# Side-chain replacements in a minibinder against a DUF7718 protein

The target was a bacterial DUF7718 domain-containing protein.

Target sequence: MPNKFRRHKKRFRLPRDFILPVKQSKLIEETDKLTRHSFPLSDNERITYVYSRNKRNKITEIISVIYDLFIQGEWVTVIYYDSAHGSLHRHETISFEDRRDITTEENVKKKGTRERWLTWAIKDIQKRSSYYKKLFLKRSNTRIDKLN

Starting minibinder: MSLAQRRRDERNFRLLVRAFEALRRSGRLTEDSLRALLRRYADTHGVLTRFSNYVDARGLPIEFRSVVADALIPQQEREAASGGGAAAAEALQ

Predicted complex (target, then binder):
Amino acid sequence: MPNKFRRHKKRFRLPRDFILPVKQSKLIEETDKLTRHSFPLSDNERITYVYSRNKRNKITEIISVIYDLFIQGEWVTVIYYDSAHGSLHRHETISFEDRRDITTEENVKKKGTRERWLTWAIKDIQKRSSYYKKLFLKRSNTRIDKLN
Amino acid sequence: MSLAQRRRDERNFRLLVRAFEALRRSGRLTEDSLRALLRRYADTHGVLTRFSNYVDARGLPIEFRSVVADALIPQQEREAASGGGAAAAEALQ
Repeated sequence: MPNKFRRHKKRFRLPRDFILPVKQSKLIEETDKLTRHSFPLSDNERITYVYSRNKRNKITEIISVIYDLFIQGEWVTVIYYDSAHGSLHRHETISFEDRRDITTEENVKKKGTRERWLTWAIKDIQKRSSYYKKLFLKRSNTRIDKLN
Repeated sequence: MSLAQRRRDERNFRLLVRAFEALRRSGRLTEDSLRALLRRYADTHGVLTRFSNYVDARGLPIEFRSVVADALIPQQEREAASGGGAAAAEALQ
């Protein structure tokens, strides 16, 4: 069961009534390079993060730092951080049944470099993943302890 | 970049946005349908970058934004990064 990563996982479909807000920010430049890293925290938990760098190899945006759980054949985002509006923000998925996310902390970090924000976000998840997981499962109707 | 390439990129970007909005409004936008759309129209880094900014300005859920971001990452880098994420995170300090 744990090692059968599924090619046939159920895909999230955007609801018909979903209204997309309009933002006025330019996140990345055409000359920026995106980099992705991923590593497991356990057999069914991982961190995946993506950031952009300019030509001087400085991080220009934290696209995402995602904490995922593997549930019922798919990776489900529990929380993520980004830097889209000039500060580090945390977003949390409402539940397994309701995959919309909400911003739970808008200004986690406002000063310092994006390199330090990225490191901080990764370490925060490494330290507090059990807390985020517990809250997510509590909001969810699925009995995840049977599946993990 | 040549003038012909700029004209092709502009056309592809407009077509990509039109097709994307059609899928979204009809409720047929999935991760798989978005990947298929990107393969069809987003043949250059420039088109993908413009579309990534367009999608982020619209505030799509993270799963869809991740599909677009993944398309901007060369396959070789995606495979290497999967193997060394914890070590790379430590090196960023």

Nothing here was measured in the laboratory; the structures and the effects on binding are all computational predictions.

## Gly46→Ala

The first mutant added a methyl group to Gly46, in helix 3 of the binder, where the glycine only grazed target Glu30. Computed binding went down relative to the starting design, which remained the parent. The mutant could not be placed on the target with confidence, and so faint an original contact did not explain the loss.

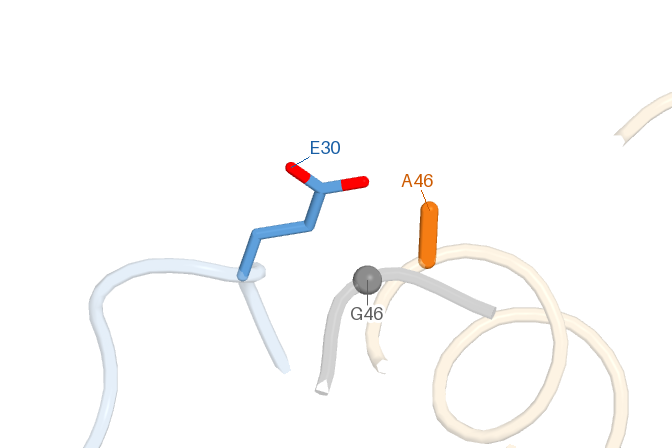
Gly46→Ala beside target Glu30, with the old residue in gray, the new one in orange and the target in blue. Dashes in these pictures mark polar contacts in a single prediction; the text follows the consensus of the predictions, so the two can differ.

## Gly85→Ser and Leu92→Ala

Both replacements lay toward the end of helix 4, where the Gly85 backbone hydrogen-bonded to target Tyr49 and Leu92 rested on target Leu118. Computed binding hardly moved, and the parent was kept. Neither new residue held a steady contact, while binder Leu29 gained packing against target Leu14. Either the lost contacts were worth little or that gain offset them.

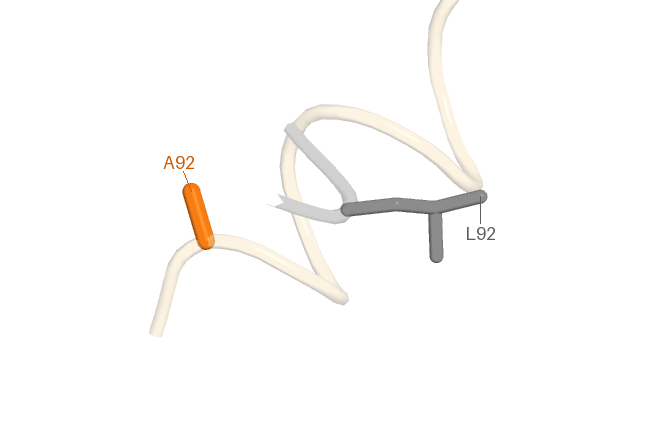
Leu92→Ala, with the old binder superposed on the new pose and no target residue near enough to draw.

## Ser82→Arg

Arginine replaced Ser82, a helix 4 residue just within reach of target Arg36 and Ser38. This lowered computed binding and was not retained. No reliable pose emerged, but a long, positively charged side chain beside target Arg36 could plausibly have caused repulsion or crowding.

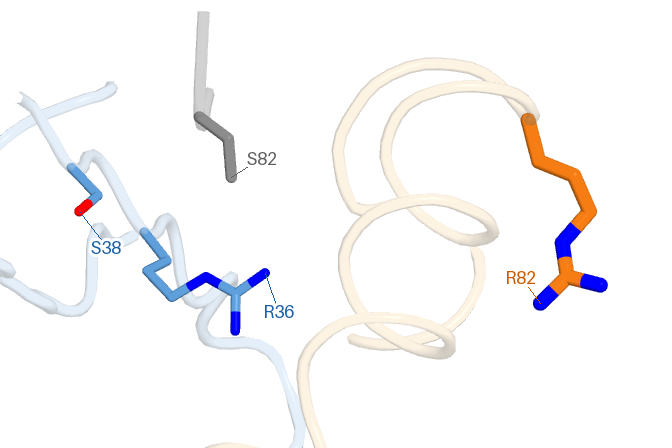
Ser82→Arg laid onto the parent's pose, near target Arg36 and Ser38.

## Thr49→Ile and Ala89→Tyr

Binder Thr49, in helix 3, lay against target Ile28 and Glu30. Ala89, in helix 4, touched target Tyr49 and Ile122, and its backbone hydrogen-bonded to that tyrosine. With both replaced, computed binding fell steeply, and the parent stayed. The mutant had no trustworthy pose, so losing the threonine hydroxyl and fitting a ring into an alanine's space both remained possible causes.

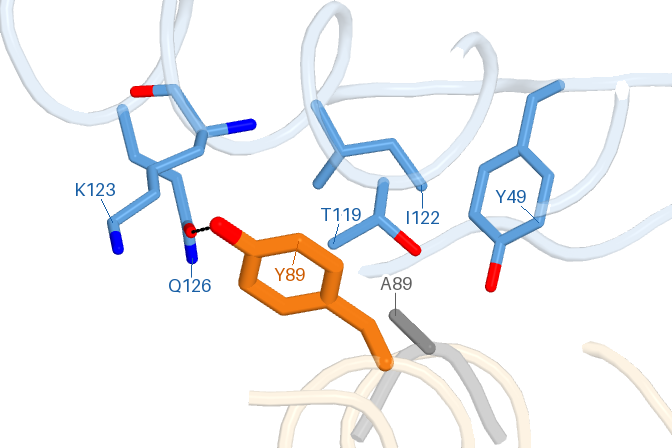
Ala89→Tyr among target Tyr49, Thr119, Ile122, Lys123 and Gln126.

## Asn53→Tyr and Asp70→Tyr

Tyrosines replaced Asn53 in helix 3, which hydrogen-bonded to the backbone of target Leu27 and Ile28, and Asp70 in helix 4, which formed a salt bridge with target Arg36. Computed binding went down, and the pair was dropped. The new pose was too uncertain to read. Tyrosine offers neither asparagine's compact amide nor aspartate's charge, so either replacement could have been responsible.

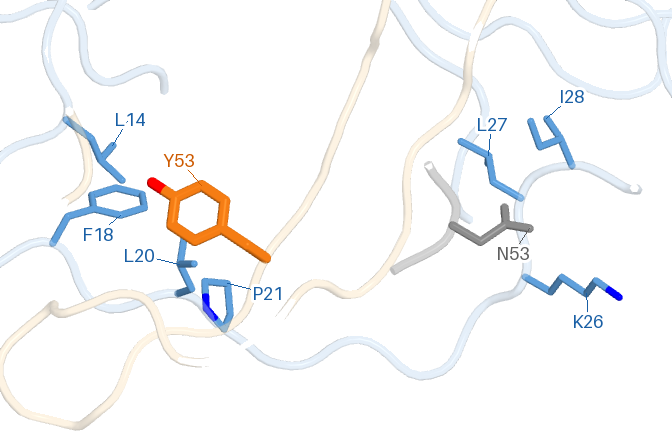
Asn53→Tyr laid onto the parent's pose, with target residues including Lys26, Leu27 and Ile28.

## Ala57→Tyr

This mutant put tyrosine in place of Ala57, a helix 3 residue whose main chain hydrogen-bonded to that of target Lys23. There was no appreciable change in computed binding, so alanine stayed. In a shifted pose, Tyr57 lay against target Pro21 and Gln24, while binder Phe64 came away from target Phe12. The ring seemed to trade one patch of contact for another.

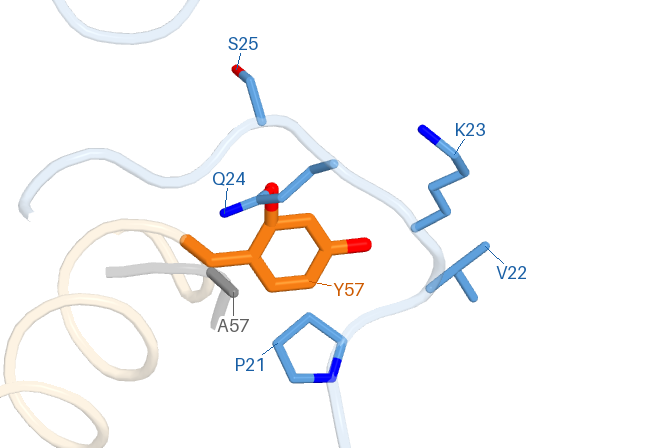
Ala57→Tyr alongside the target segment from Pro21 to Ser25.

## Ile73→Val and Glu77→Thr

These positions sat a turn apart in helix 4, with Ile73 against target Leu34 and Arg36, and Glu77 in a salt bridge with target Lys33. Shortening both sent computed binding far down, and neither replacement was kept. No dependable pose was found. Reduced nonpolar contact, the missing charge or both could have accounted for the drop.

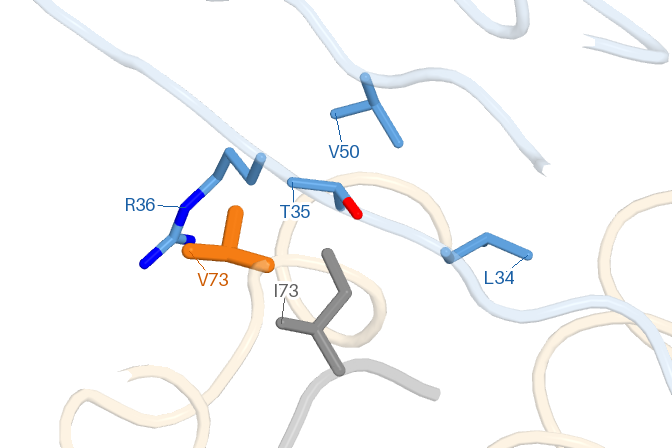
Ile73→Val laid onto the parent's pose, with target Leu34, Thr35, Arg36 and Val50.

## Glu77→Ile

Here Glu77, the partner of target Lys33, was replaced alone. Computed binding again dropped sharply, leaving the parent in place. Although this mutant could not be positioned reliably either, isoleucine and threonine are both uncharged and branched at the β-carbon. That suggested a need for the acid, for a side chain better suited to a helix, or for both.

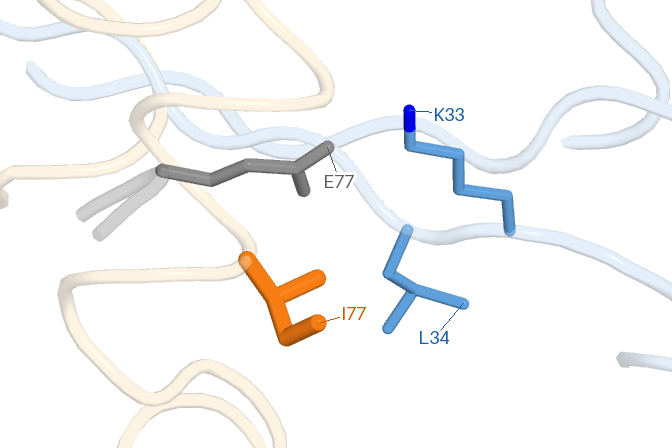
Glu77→Ile laid onto the parent's pose, next to target Lys33 and Leu34.

## Gly46→Ala and Ser52→Leu

Alanine at position 46 returned, now with leucine at position 52, also in helix 3. In the parent, Gly46 merely brushed target Glu30, and Ser52 did likewise with target Ile28. Computed binding went up, and this mutant became the parent.

Ala46 now packed against target Glu30, and Leu52 against target Ile28. As the pose shifted, binder Gln76 gained hydrogen bonds to the backbone of target Asp32 and Leu34. Binder Arg65 gave up its hydrogen bond to target Tyr80 and settled on target Ile63, and binder Phe64 left target Phe12. Since Ala46 alone had lowered computed binding, the leucine probably drove the gain by giving target Ile28 a hydrophobic partner. Whether alanine helped in its company was unresolved.

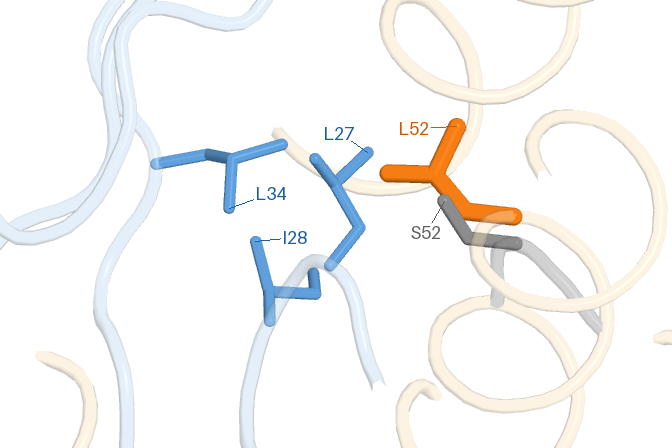
Ser52→Leu with target Leu27, Ile28 and Leu34.

## Asp56→Arg

One turn further along helix 3, Asp56 leaned on target Leu27. Reversing its charge with arginine raised computed binding by a large margin, and the replacement joined Ala46 and Leu52 in the parent. The binder shifted again, with Arg56 lying across target Ile28 and Ile63 and forming a salt bridge with target Glu61. The gain could have come from removing an acid near that glutamate, from a longer side chain reaching the isoleucines, or from the ion pair itself.

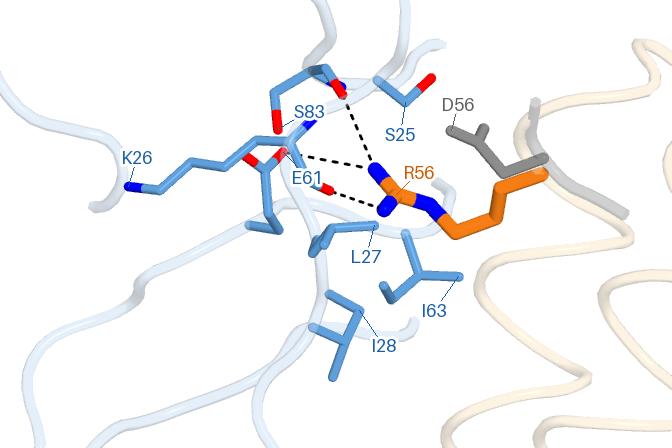
Asp56→Arg with nearby target residues including Leu27, Ile28, Glu61 and Ile63.

## Arg56→Met

Methionine, long but neutral, then replaced the arginine that contacted target Ile28, Glu61 and Ile63. Computed binding held about level, and Arg56 was retained. Met56 nestled against target Glu61, Ile63 and Ala84 without a salt bridge. The earlier gain therefore probably owed more to losing the aspartate and adding a long, flexible side chain than to positive charge.

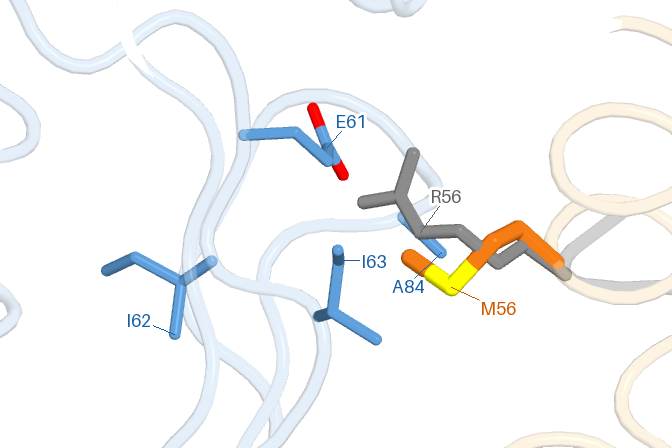
Arg56→Met near target Glu61, Ile63 and Ala84, with the old binder superposed on the new pose.

## Arg65→Met

The same exchange was made in helix 4, where Arg65 packed against target Ile63, hydrogen-bonded to its backbone and formed a salt bridge with target Asp82. It left computed binding essentially unchanged, and the parent stood. In a shifted pose, Met65 only skimmed target Ile63. The arginine's interactions apparently brought little net benefit, perhaps because they barely repaid the cost of taking charged groups out of water.

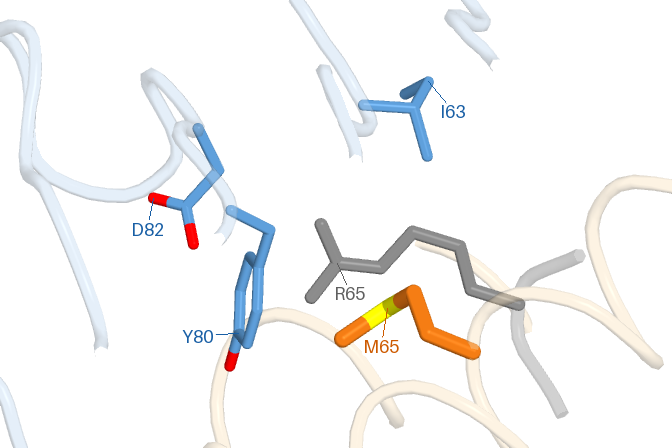
Arg65→Met with target Ile63, Tyr80 and Asp82.

## Thr49→His and Asn53→Val

These helix 3 residues faced the same target loop: Thr49 touched its Ile28 and Glu30, while Asn53 touched its Leu27 and Ile28 and hydrogen-bonded to the Ile28 backbone. A large fall in computed binding followed the double replacement, which was discarded.

In the shifted pose, His49 contacted target Ile28, Glu29 and Glu30 and bonded to the Ile28 backbone, whereas Val53 had no lasting contact. Loss of the asparagine amide was a plausible cause, consistent with the earlier Tyr53 mutant, but neither mutant isolated it, and the bulkier histidine may also have cost something.

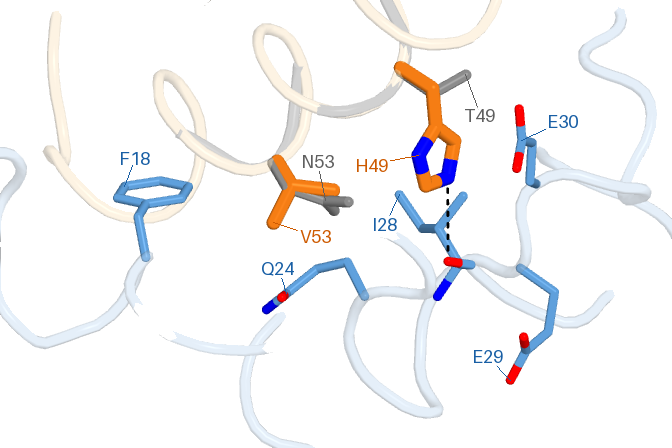
Thr49→His and Asn53→Val near target Ile28, Glu29 and Glu30, with the old binder superposed on the new pose.

## Gln93→Met

The binder's C-terminal Gln93 had no persistent contact with the target in this parent. With methionine there, computed binding stayed about the same, and glutamine was kept. Met93 found no steady partner either, which presumably explained the indifference.

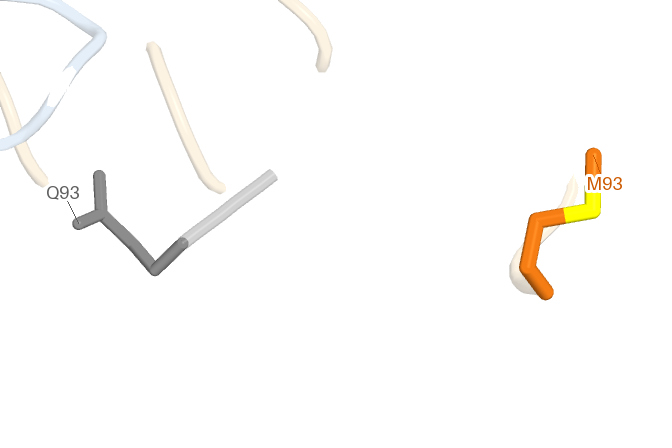
Gln93→Met, with the old binder superposed on the new pose and no target residue within drawing range.

## Arg56→Pro and Ile62→Met

Proline replaced Arg56, the neighbour of target Ile28, Glu61 and Ile63. Methionine replaced binder Ile62, which sat in helix 4 against target strand residues Ile66, Thr77 and Tyr80. Computed binding went down a long way, so the parent was unchanged.

Pro56 reached only target Ala84. Met62 kept the isoleucine's partners and added a hydrogen bond from its backbone to target Tyr80, but the pose moved, bringing binder Glu63 close to the like-charged target Asp101. Proline was the likelier culprit, being short and disruptive to helices, although the two effects were not separated.

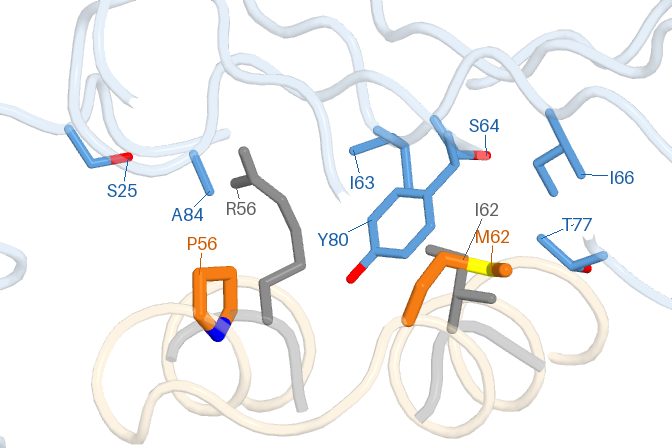
Arg56→Pro and Ile62→Met with target residues including Ile63, Ile66, Thr77, Tyr80 and Ala84.

## Ile73→Glu

This replacement put an acid where Ile73 had covered target Leu34 and Arg36. Computed binding plunged, and isoleucine stayed. Glu73 did form a salt bridge with target Arg36, but it lost target Leu34 and the binder adopted a different pose. An ion pair appeared to be a poor substitute for hydrophobic contact on this strand.

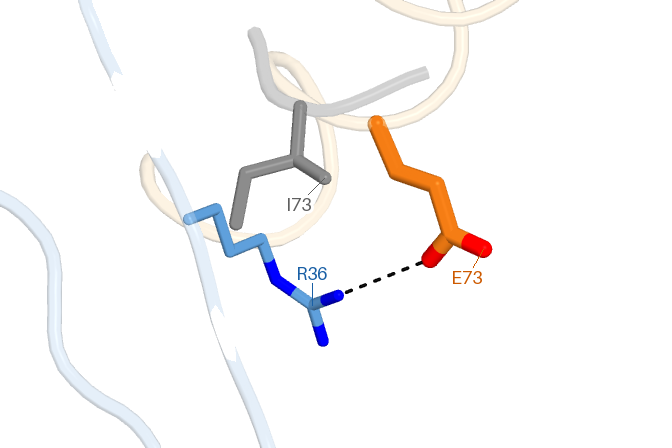
Ile73→Glu beside target Arg36, with the old binder superposed on the new pose.

## Thr49→Trp

Thr49, resting on target Ile28 and Glu30, was next replaced on its own, by tryptophan. The result was lower computed binding, and threonine was kept.

Trp49 spread over target Ile28 to Glu30 and Asp32 to Leu34, hydrogen-bonding to the backbone of Ile28 and Glu29. In the accompanying shift, binder Leu52 gained target Leu34, while Arg56 lost target Ile28. For all its contacts, the ring may have pushed helix 3 out of a better fit.

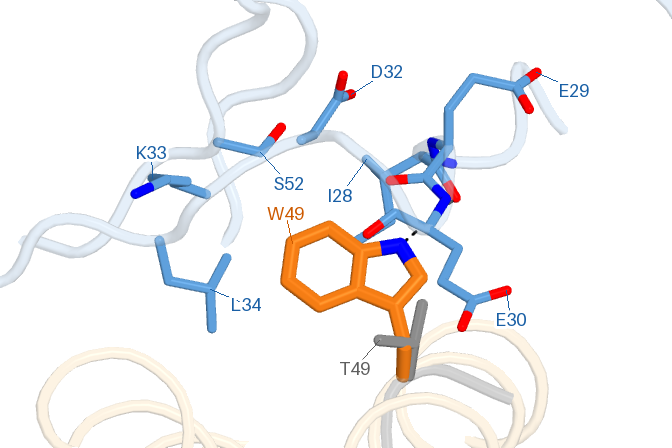
Thr49→Trp with target residues including Ile28, Glu29, Glu30, Asp32, Lys33 and Leu34.

## His45→Val

Valine replaced His45, a helix 3 residue that hydrogen-bonded to the backbone of target Glu30. Computed binding rose, and the replacement was carried forward. Val45 made only glancing contact with that glutamate, the pose shifted, and binder Arg56 lost its packing against target Ile63. These contacts did not explain the gain, though a smaller residue may have let the helix settle more comfortably.

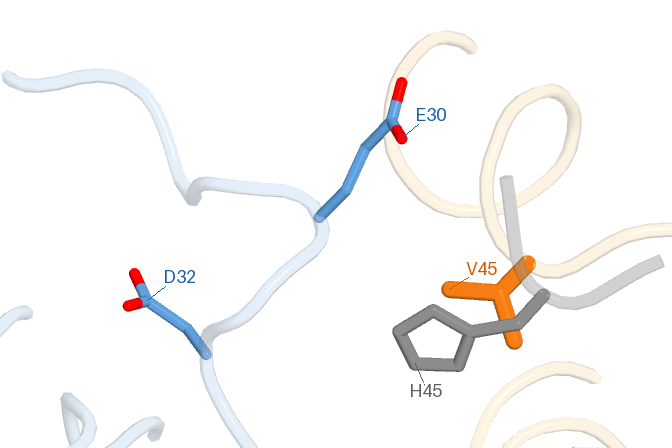
His45→Val with target Glu30 and Asp32.

## The resulting design and the target's preferences

The best design of the series carried His45→Val, Gly46→Ala, Ser52→Leu and Asp56→Arg. Its computed binding was far above that of the start, and its interface was predicted with confidence.

Final minibinder: MSLAQRRRDERNFRLLVRAFEALRRSGRLTEDSLRALLRRYADTVAVLTRFLNYVRARGLPIEFRSVVADALIPQQEREAASGGGAAAAEALQ

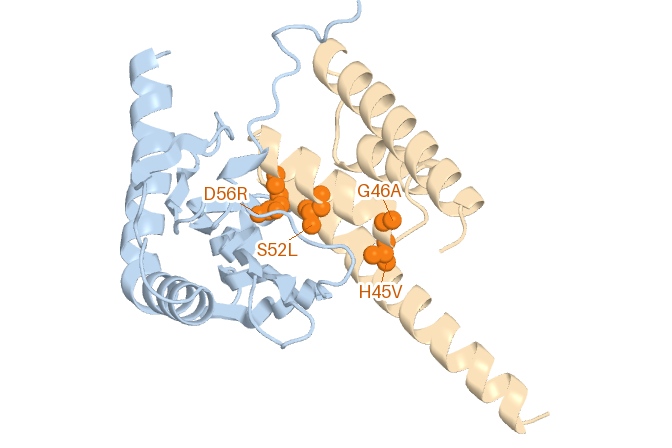
The whole final complex, with the target in pale blue, the binder in pale orange and the side chains that differ from the start as orange spheres.

The predictions favored a helix 3 fitted closely to the target loop from Lys26 to Glu30. On the binder, that meant a hydrophobic leucine at 52 against target Ile28, a modest threonine at 49 and probably an asparagine at 53 to bond with the loop's backbone. Position 56 did best with a long side chain near target Glu61, arginine and methionine serving about equally. Valine was preferred to histidine at 45, and alanine at 46 was accepted only alongside Leu52.

Helix 4 covered the target's strands, with binder Ile62 against target Ser64, Ile66, Thr77 and Tyr80, and binder Leu72 and Ile73 against target Leu34. Of these nonpolar residues, Ile73 had the clearest support. Around them, binder Asp70 paired with target Arg36 and Gln76 bonded to the target backbone, though neither was tested alone, while Arg65 could give way to methionine. Glu77 mattered in the starting design even though its salt bridge was absent from the final interface.

The predictions disfavored an acid at 56 or 73, tryptophan at 49, isoleucine at 77, arginine at 82 and probably proline within helix 3. Overall, they favored nonpolar side chains sized to meet target Ile28 and Leu34 over extra bulk or an added salt bridge alone.